Scientist: The target is ribosomal RNA large subunit methyltransferase H from Synechococcus sp., and the site spans several helices and neighbouring loops.

Target sequence: MALLQPARIRILAIGKLKRAWVAEGVAFYRKRLPGLEVVELKDSTPAKEAEAIRAARKPAERLVLLSEEGRQLSSVGLAELLGGWASERLALVIGGADGHDPTLKQQADVLLSLSELTFPHELARLMLVEQLYRASTILQGGPYHRS

Starting minibinder, 94 residues: GKEILKKKYEKIVKKVVKKLVKIFGPEEEKILEERLKELVEVIVKLEGEDLEEKEKKVIEFVRERYEDKYDPEIMIGIKIAVYLAFDKLRKALQ

Here is the predicted structure of the unmutated complex.
Amino acid sequence: MALLQPARIRILAIGKLKRAWVAEGVAFYRKRLPGLEVVELKDSTPAKEAEAIRAARKPAERLVLLSEEGRQLSSVGLAELLGGWASERLALVIGGADGHDPTLKQQADVLLSLSELTFPHELARLMLVEQLYRASTILQGGPYHRS
Amino acid sequence: GKEILKKKYEKIVKKVVKKLVKIFGPEEEKILEERLKELVEVIVKLEGEDLEEKEKKVIEFVRERYEDKYDPEIMIGIKIAVYLAFDKLRKALQ
Repeated sequence: MALLQPARIRILAIGKLKRAWVAEGVAFYRKRLPGLEVVELKDSTPAKEAEAIRAARKPAERLVLLSEEGRQLSSVGLAELLGGWASERLALVIGGADGHDPTLKQQADVLLSLSELTFPHELARLMLVEQLYRASTILQGGPYHRS
Repeated sequence: GKEILKKKYEKIVKKVVKKLVKIFGPEEEKILEERLKELVEVIVKLEGEDLEEKEKKVIEFVRERYEDKYDPEIMIGIKIAVYLAFDKLRKALQ
């Protein structure tokens, strides 16, 4: 059984959080994921965003893109995937409003979808940190998630 | 009228809640269903305002009414459900 290691995870997110309650929610879950890094990158065209993502990514990080066409996993499935990667360093990437550049998708180790619901990109950051926390509690056997 | 609009909001909210329960698990389902049903009544009373203003007012209502009743995780879940319901309403009207 491998526990999630938030210090090995970096979220690379395009754009700023505009709604205060979203930012508060992100902060709430980040406090529960010590060491998790969130890197905000300037929103622009998908091509320029991809360049910024490449520049921000560390060489040993597994590149995971959040994308509508990605693998759709339950919270338990996501926890199992992340548990299998617990010893790895991850760059989890949230694109801008126009999605990811196709060349960045070709470079990705995995494309993931958090839900059949389409999330506006601002909300996707909140959903991602919530799902990381949920995955952490699943791997620990904690009470937050009930399947 | 208002009754037709209420039924449309209720249908969207119920669909959003069911999908969110698949992500969050079943324990929050009852709370989300009951609270979002109450919020539909608030949404219907705000008819005539644009959807962005309605969303802001409903989010503030959630904070004021429920903040002392629920853990932050549940409060975040309610606000997510509100956001998504308004996103779906906006798309349905365009």

How is each candidate judged?

Colleague: Against the parent, the best design so far. Structures and binding changes alike are computed predictions, not measurements. Mutated residues are always the binder's, and the residues they touch are the target's.

Scientist: E27 only grazes R146. Does E27W hurt or help binding?

Colleague: Neither, in the prediction, so the parent stays. The tryptophan finds no steady partner, which probably leaves its large ring unused.

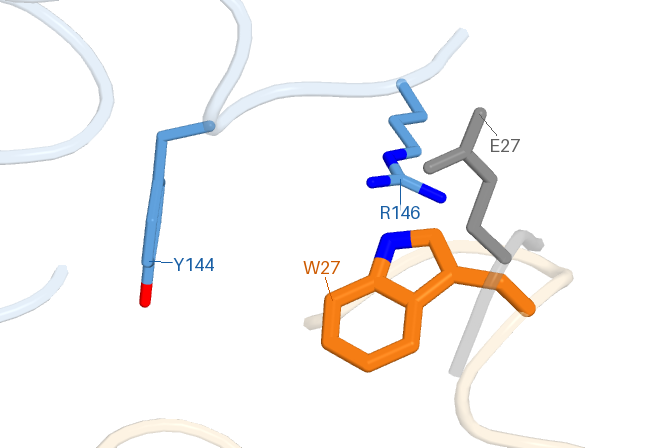
E27W near target Y144 and R146, with the old side chain gray, the new one orange and target residues blue. Only one of the repeated predictions is pictured each time, with dashes for its possible hydrogen bonds; some don't hold up in repeat predictions, and the text doesn't count them.

Scientist: I23 contacts S75, S115, M127 and Q131; I59 meets W21; P72 meets F28; and L84 meets F119 and L123. Do I23Y, I59W, P72I and L84V reduce affinity?

Colleague: Yes, predicted affinity falls sharply. Y23 hydrogen-bonds to the backbone of L114, but V84 loses L123 and binder F24 loses its contacts. Tyrosine may crowd its neighbour, though no mutation is isolated here.

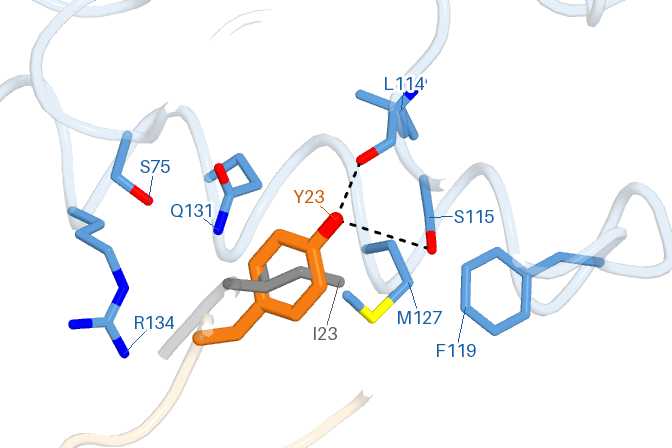
I23Y among target S75, L114, M127 and Q131.

Scientist: L20 touches L117, E28 has no steady partner, I76 sits against G25, F28, Y29 and L126, and K79 touches W21. What would L20Y, E28G, I76M and K79R do to binding?

Colleague: They are expected to weaken it. Y20 moves to F119 and R79 keeps W21, while M76 trades G25 and F28 for E130, possibly loosening the hydrophobic fit.

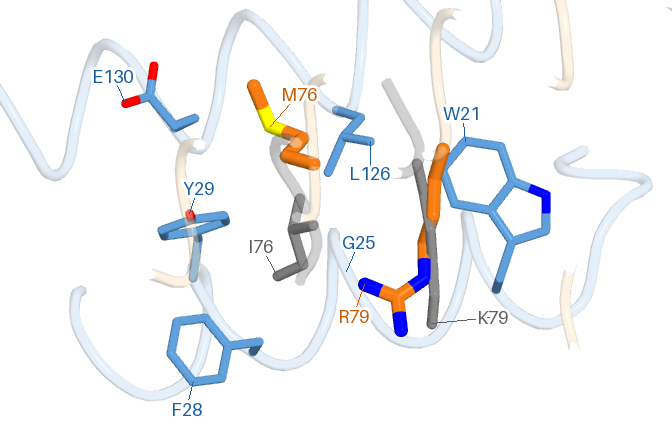
I76M and K79R with target W21, F28, Y29, L126 and E130.

Scientist: How would you categorise I76M alone, starting from those same four contacts?

Colleague: As strongly affinity-reducing in the model. Methionine again gives up G25 and F28 for E130. Compact, branched isoleucine probably fills this patch better than a long, flexible chain.

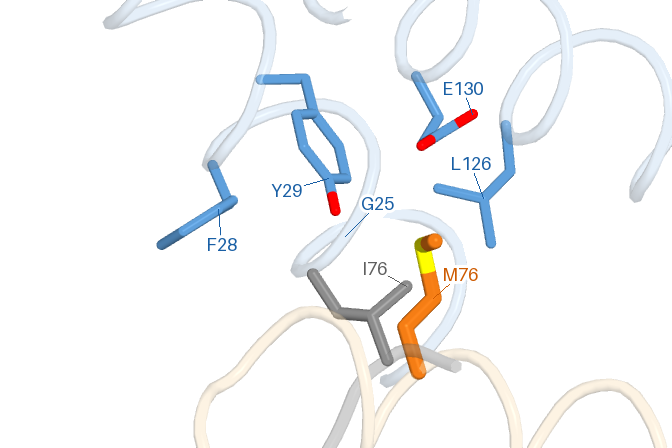
I76M beside target G25, F28, Y29, L126 and E130.

Scientist: R35 has no steady partner, P72 touches F28, K79 touches W21, and L84 touches F119 and L123. Do R35V, P72E, K79G and L84A hurt or help?

Colleague: Neither, as modelled. E72 keeps F28, while G79 and A84 only brush the target. That suggests the larger side chains at 79 and 84 are dispensable in this combination.

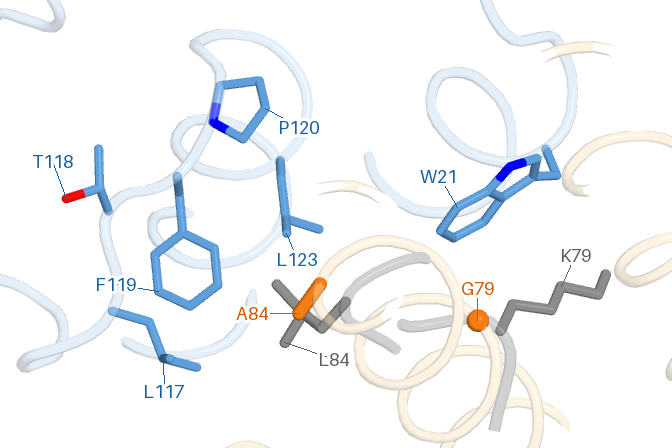
L84A and K79G near target W21, F119 and L123.

Scientist: D87, on the binder's fourth helix, hardly reaches T118 and P120. Does D87F reduce affinity?

Colleague: No, predicted affinity increases, and this candidate becomes the parent. F87 rests on P120. An aromatic face likely suits proline's nonpolar ring better than a carboxylate, which prefers water.

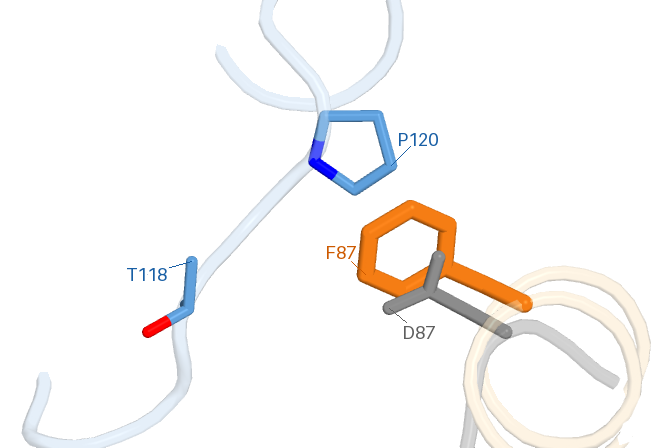
D87F beside target T118 and P120.

Scientist: Next door, K88 skims L117. What would you expect from K88H?

Colleague: Probably no change in modelled binding, so it is not kept. H88 lies against T118 and hydrogen-bonds to its backbone, but binder L20 loses L117. Gain and loss may cancel.

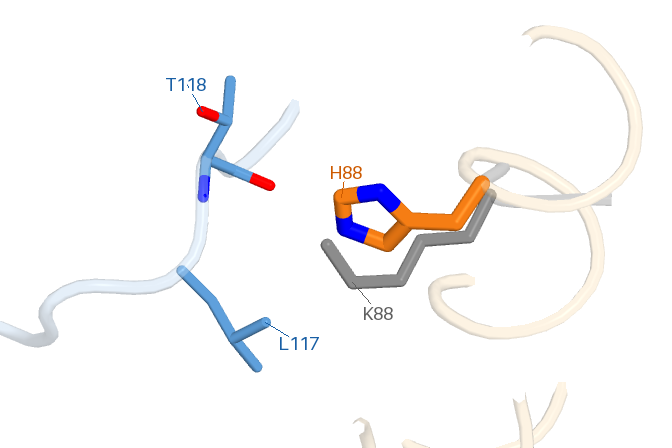
K88H beside target L117 and T118.

Scientist: K22 forms a salt bridge with E116, I23 and F24 share M127, and L84 touches F119 and L123. Categorise K22Y, I23L, F24Y and L84W together.

Colleague: Strongly affinity-reducing, by prediction. W84 adds loop contacts, but the salt bridge disappears, L23 retains only M127, and Y24 scarcely reaches the target. The first helix's loosened hold may be responsible.

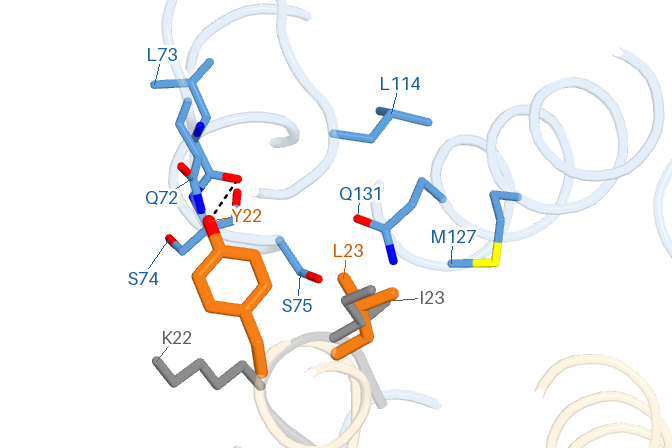
I23L and K22Y near target S75, L114, M127 and Q131.

Scientist: Binder G25 grazes R146, E55 pairs with R19, I80 contacts W21, L123, L126 and M127, and F87 touches P120. Do G25A, E55Y, I80L and F87W hurt or help?

Colleague: They hurt predicted binding badly. W87 covers more loop and Y55 hydrogen-bonds to W21, but the salt bridge goes, L80 loses L126, and binder I59 loses W21. The additions apparently cannot compensate.

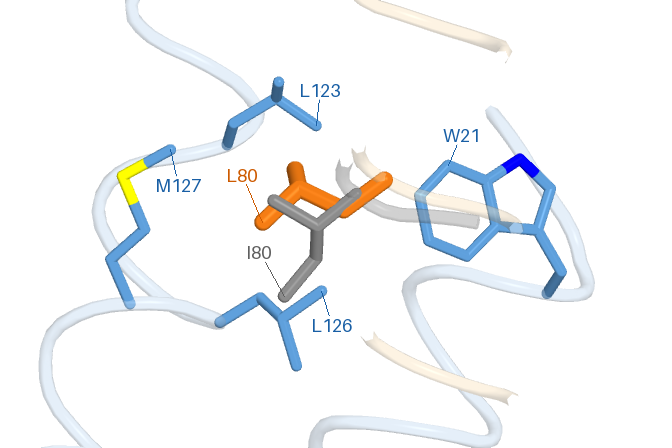
I80L among target W21, L123, L126 and M127.

Scientist: F24 contacts M127, E130 and R134, while I59, I76 and L84 cover W21, F28 and F119 respectively. Do F24Y, I59L, I76A and L84F reduce affinity?

Colleague: Yes, greatly in the prediction, and no reliable pose emerges. Shrinking I76 could leave a cavity, but there are no trustworthy contacts to check.

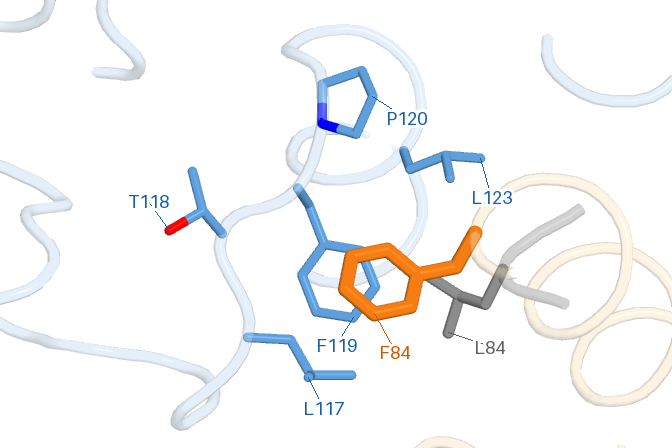
L84F with target L117, F119 and L123.

Scientist: I59 rests on W21. What would I59M alone do to binding?

Colleague: Probably weaken it, the model says. M59 still touches W21, so the contacts do not explain the loss. Holding flexible methionine still may carry a cost.

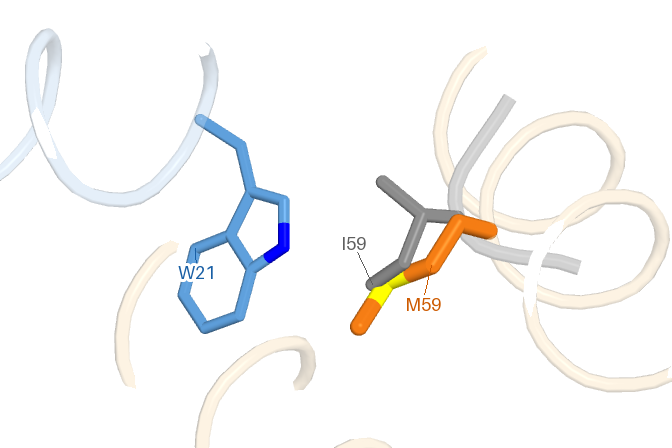
I59M beside target W21.

Scientist: K19 touches E116 and L117, E33 has no steady partner, E73 meets F28 and Y144, and Y83 meets R19, W21, P120 and L123. How do you class K19N, E33K, E73P and Y83H?

Colleague: Affinity-neutral, as computed. N19 and P73 keep the same partners, and H83 loses only P120. These positions seem to accept varied chemistry.

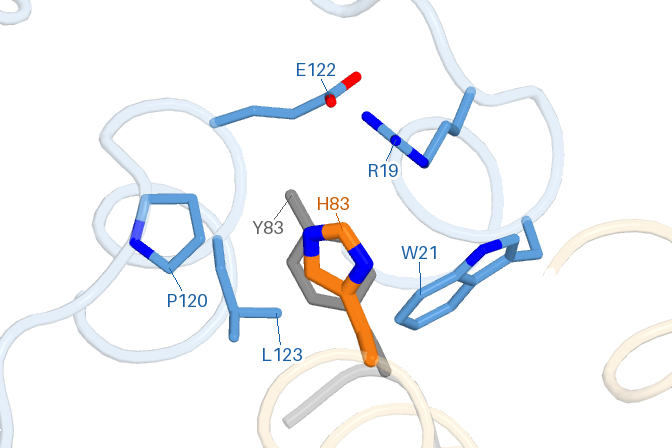
Y83H among target R19, W21, P120 and L123.

Scientist: E55 pairs with R19, P72 touches F28, and K79 and I80 share W21. Do E55V, P72W, K79V and I80E hurt or help?

Colleague: They are predicted to hurt severely, leaving the binder's placement uncertain. Plausibly, glutamate is costly to bury among I80's hydrophobic partners, and valine cannot replace the salt bridge.

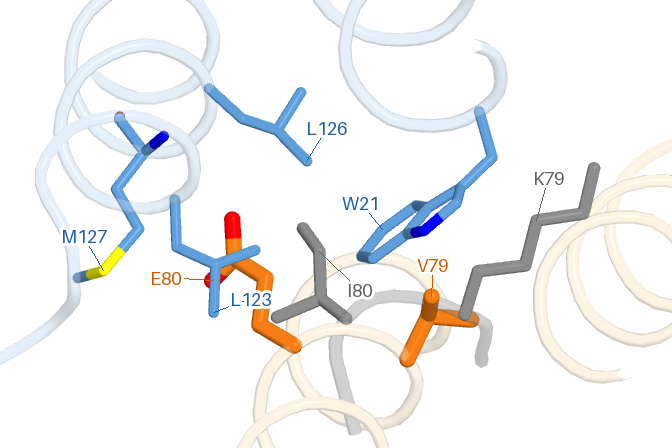
I80E and K79V with target W21, L123, L126 and M127.

Scientist: Again E55 pairs with R19, while I59 and I80 share W21, and E73 touches F28 and Y144. Do E55R, I59R, E73D and I80K reduce affinity?

Colleague: Yes, computed affinity drops steeply, with no dependable pose. R55 may repel target R19, and charges at 59 and 80 probably suit that nonpolar surface poorly.

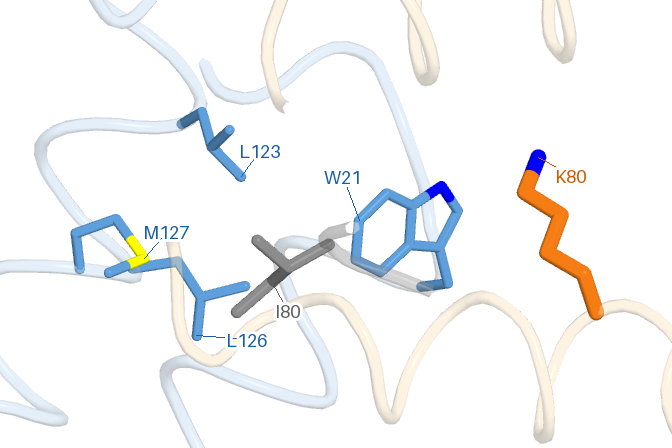
I80K, laid onto the parent's pose, near target W21, L123, L126 and M127.

Scientist: K19 touches E116 and L117, binder G25 grazes R146, I76 sits by F28 and Y29, and L84 by F119 and L123. What do you expect from K19H, G25Q, I76M and L84V?

Colleague: Much weaker predicted binding. H19 hydrogen-bonds to E116, but M76 loses F28 and Y29, and V84 loses L123. I76M is a likely contributor, given its effect alone.

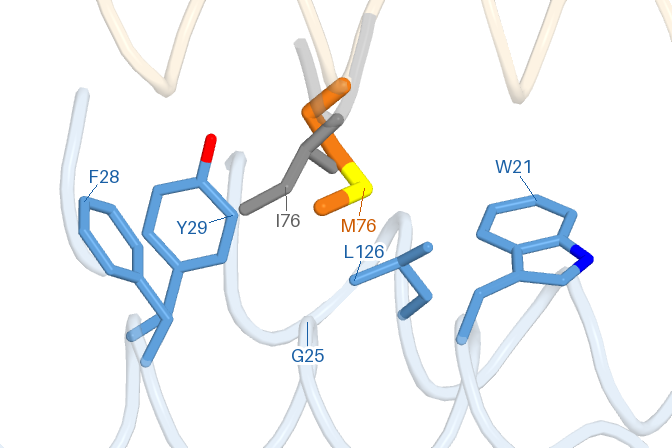
I76M among target W21, G25, F28, Y29 and L126.

Scientist: K19 and L84 start from those same contacts, E55 pairs with R19, and R63 has no steady partner. Categorise K19Y, E55F, R63H and L84G.

Colleague: Strongly affinity-reducing in the model. Y19 reaches M127 and F55 lies against R19 and W21, but the salt bridge is gone and G84 makes little contact. Glycine may also destabilise the helix.

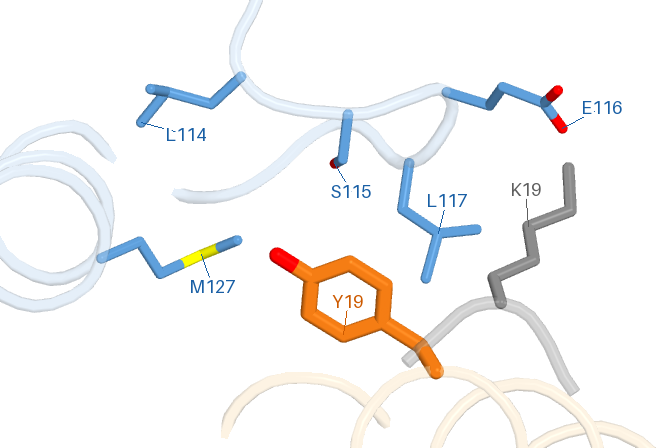
K19Y near target S115, E116, L117 and M127.

Scientist: K19 touches E116 and L117, F24 meets M127, E130 and R134, M75 has no steady partner, and Y83 spans R19, W21, P120 and L123. Do K19N, F24Y, M75L and Y83S hurt or help?

Colleague: Neither, by prediction. N19 keeps only L117 and Y24 only R134, while S83 loses P120 but hydrogen-bonds to R19. That bond may offset some lost packing.

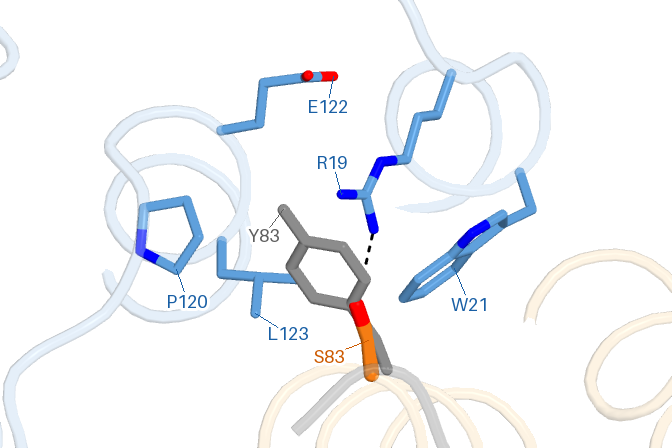
Y83S among target R19, W21, P120 and L123.

Scientist: K19 and Y83 begin with those same partners, A85 has no steady contact, and K88 skims L117. Do K19Q, Y83M, A85S and K88H reduce affinity?

Colleague: No, predicted affinity rises, and all four are kept. Q19 hydrogen-bonds to E116, H88 bonds to the backbone of T118, M83 preserves tyrosine's partners, and S85 makes no steady contact. The loop bonds may work together, but K88H alone is neutral, so no single mutation earns the credit.

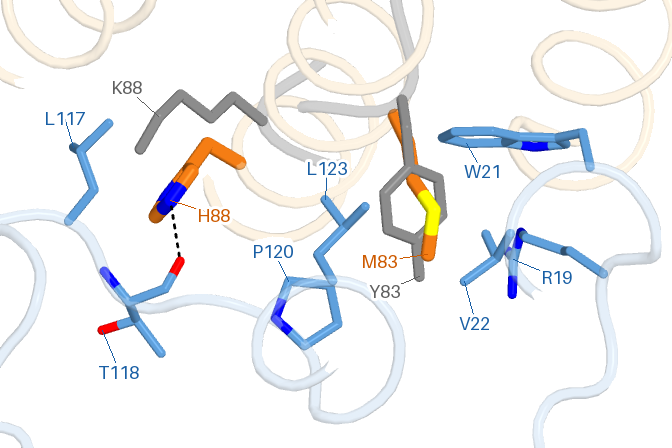
Y83M and K88H with target R19, W21, T118, P120 and L123.

Scientist: Which design is best overall?

Colleague: That candidate, carrying K19Q, Y83M, A85S, D87F and K88H. It has a confidently modelled interface and is predicted to bind far better than the start.

Its sequence: GKEILKKKYEKIVKKVVKQLVKIFGPEEEKILEERLKELVEVIVKLEGEDLEEKEKKVIEFVRERYEDKYDPEIMIGIKIAVMLSFFHLRKALQ

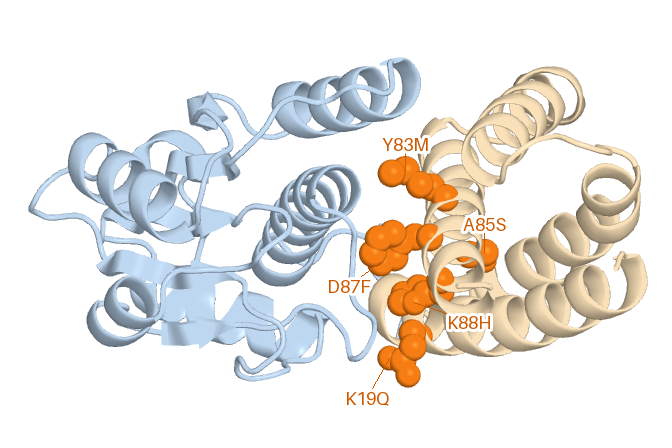
The final complex, with the target pale blue, the binder pale orange and side chains that differ from the start as orange spheres.

Scientist: So what does this target want from a binder?

Colleague: The predictions favor a hydrophobic centre made of branched side chains: binder I76 against target G25, F28, Y29 and L126, I80 against W21, L126 and M127, and I59 against W21. Binder I23 and F24 extend this cover over M127. Along the target's loop, they favor phenylalanine at 87 against P120 and, in combination, hydrogen-bonding Q19 and H88 alongside M83.

They argue against methionine at 59 or 76. Every candidate that charges position 80, replaces I23 or removes E55's salt bridge to R19 also fares badly, although those mutations always come with others. Binder positions 19, 72, 73, 79 and 83 appear more forgiving. Avoid adding bulk just for new contacts when it costs existing packing or a salt bridge.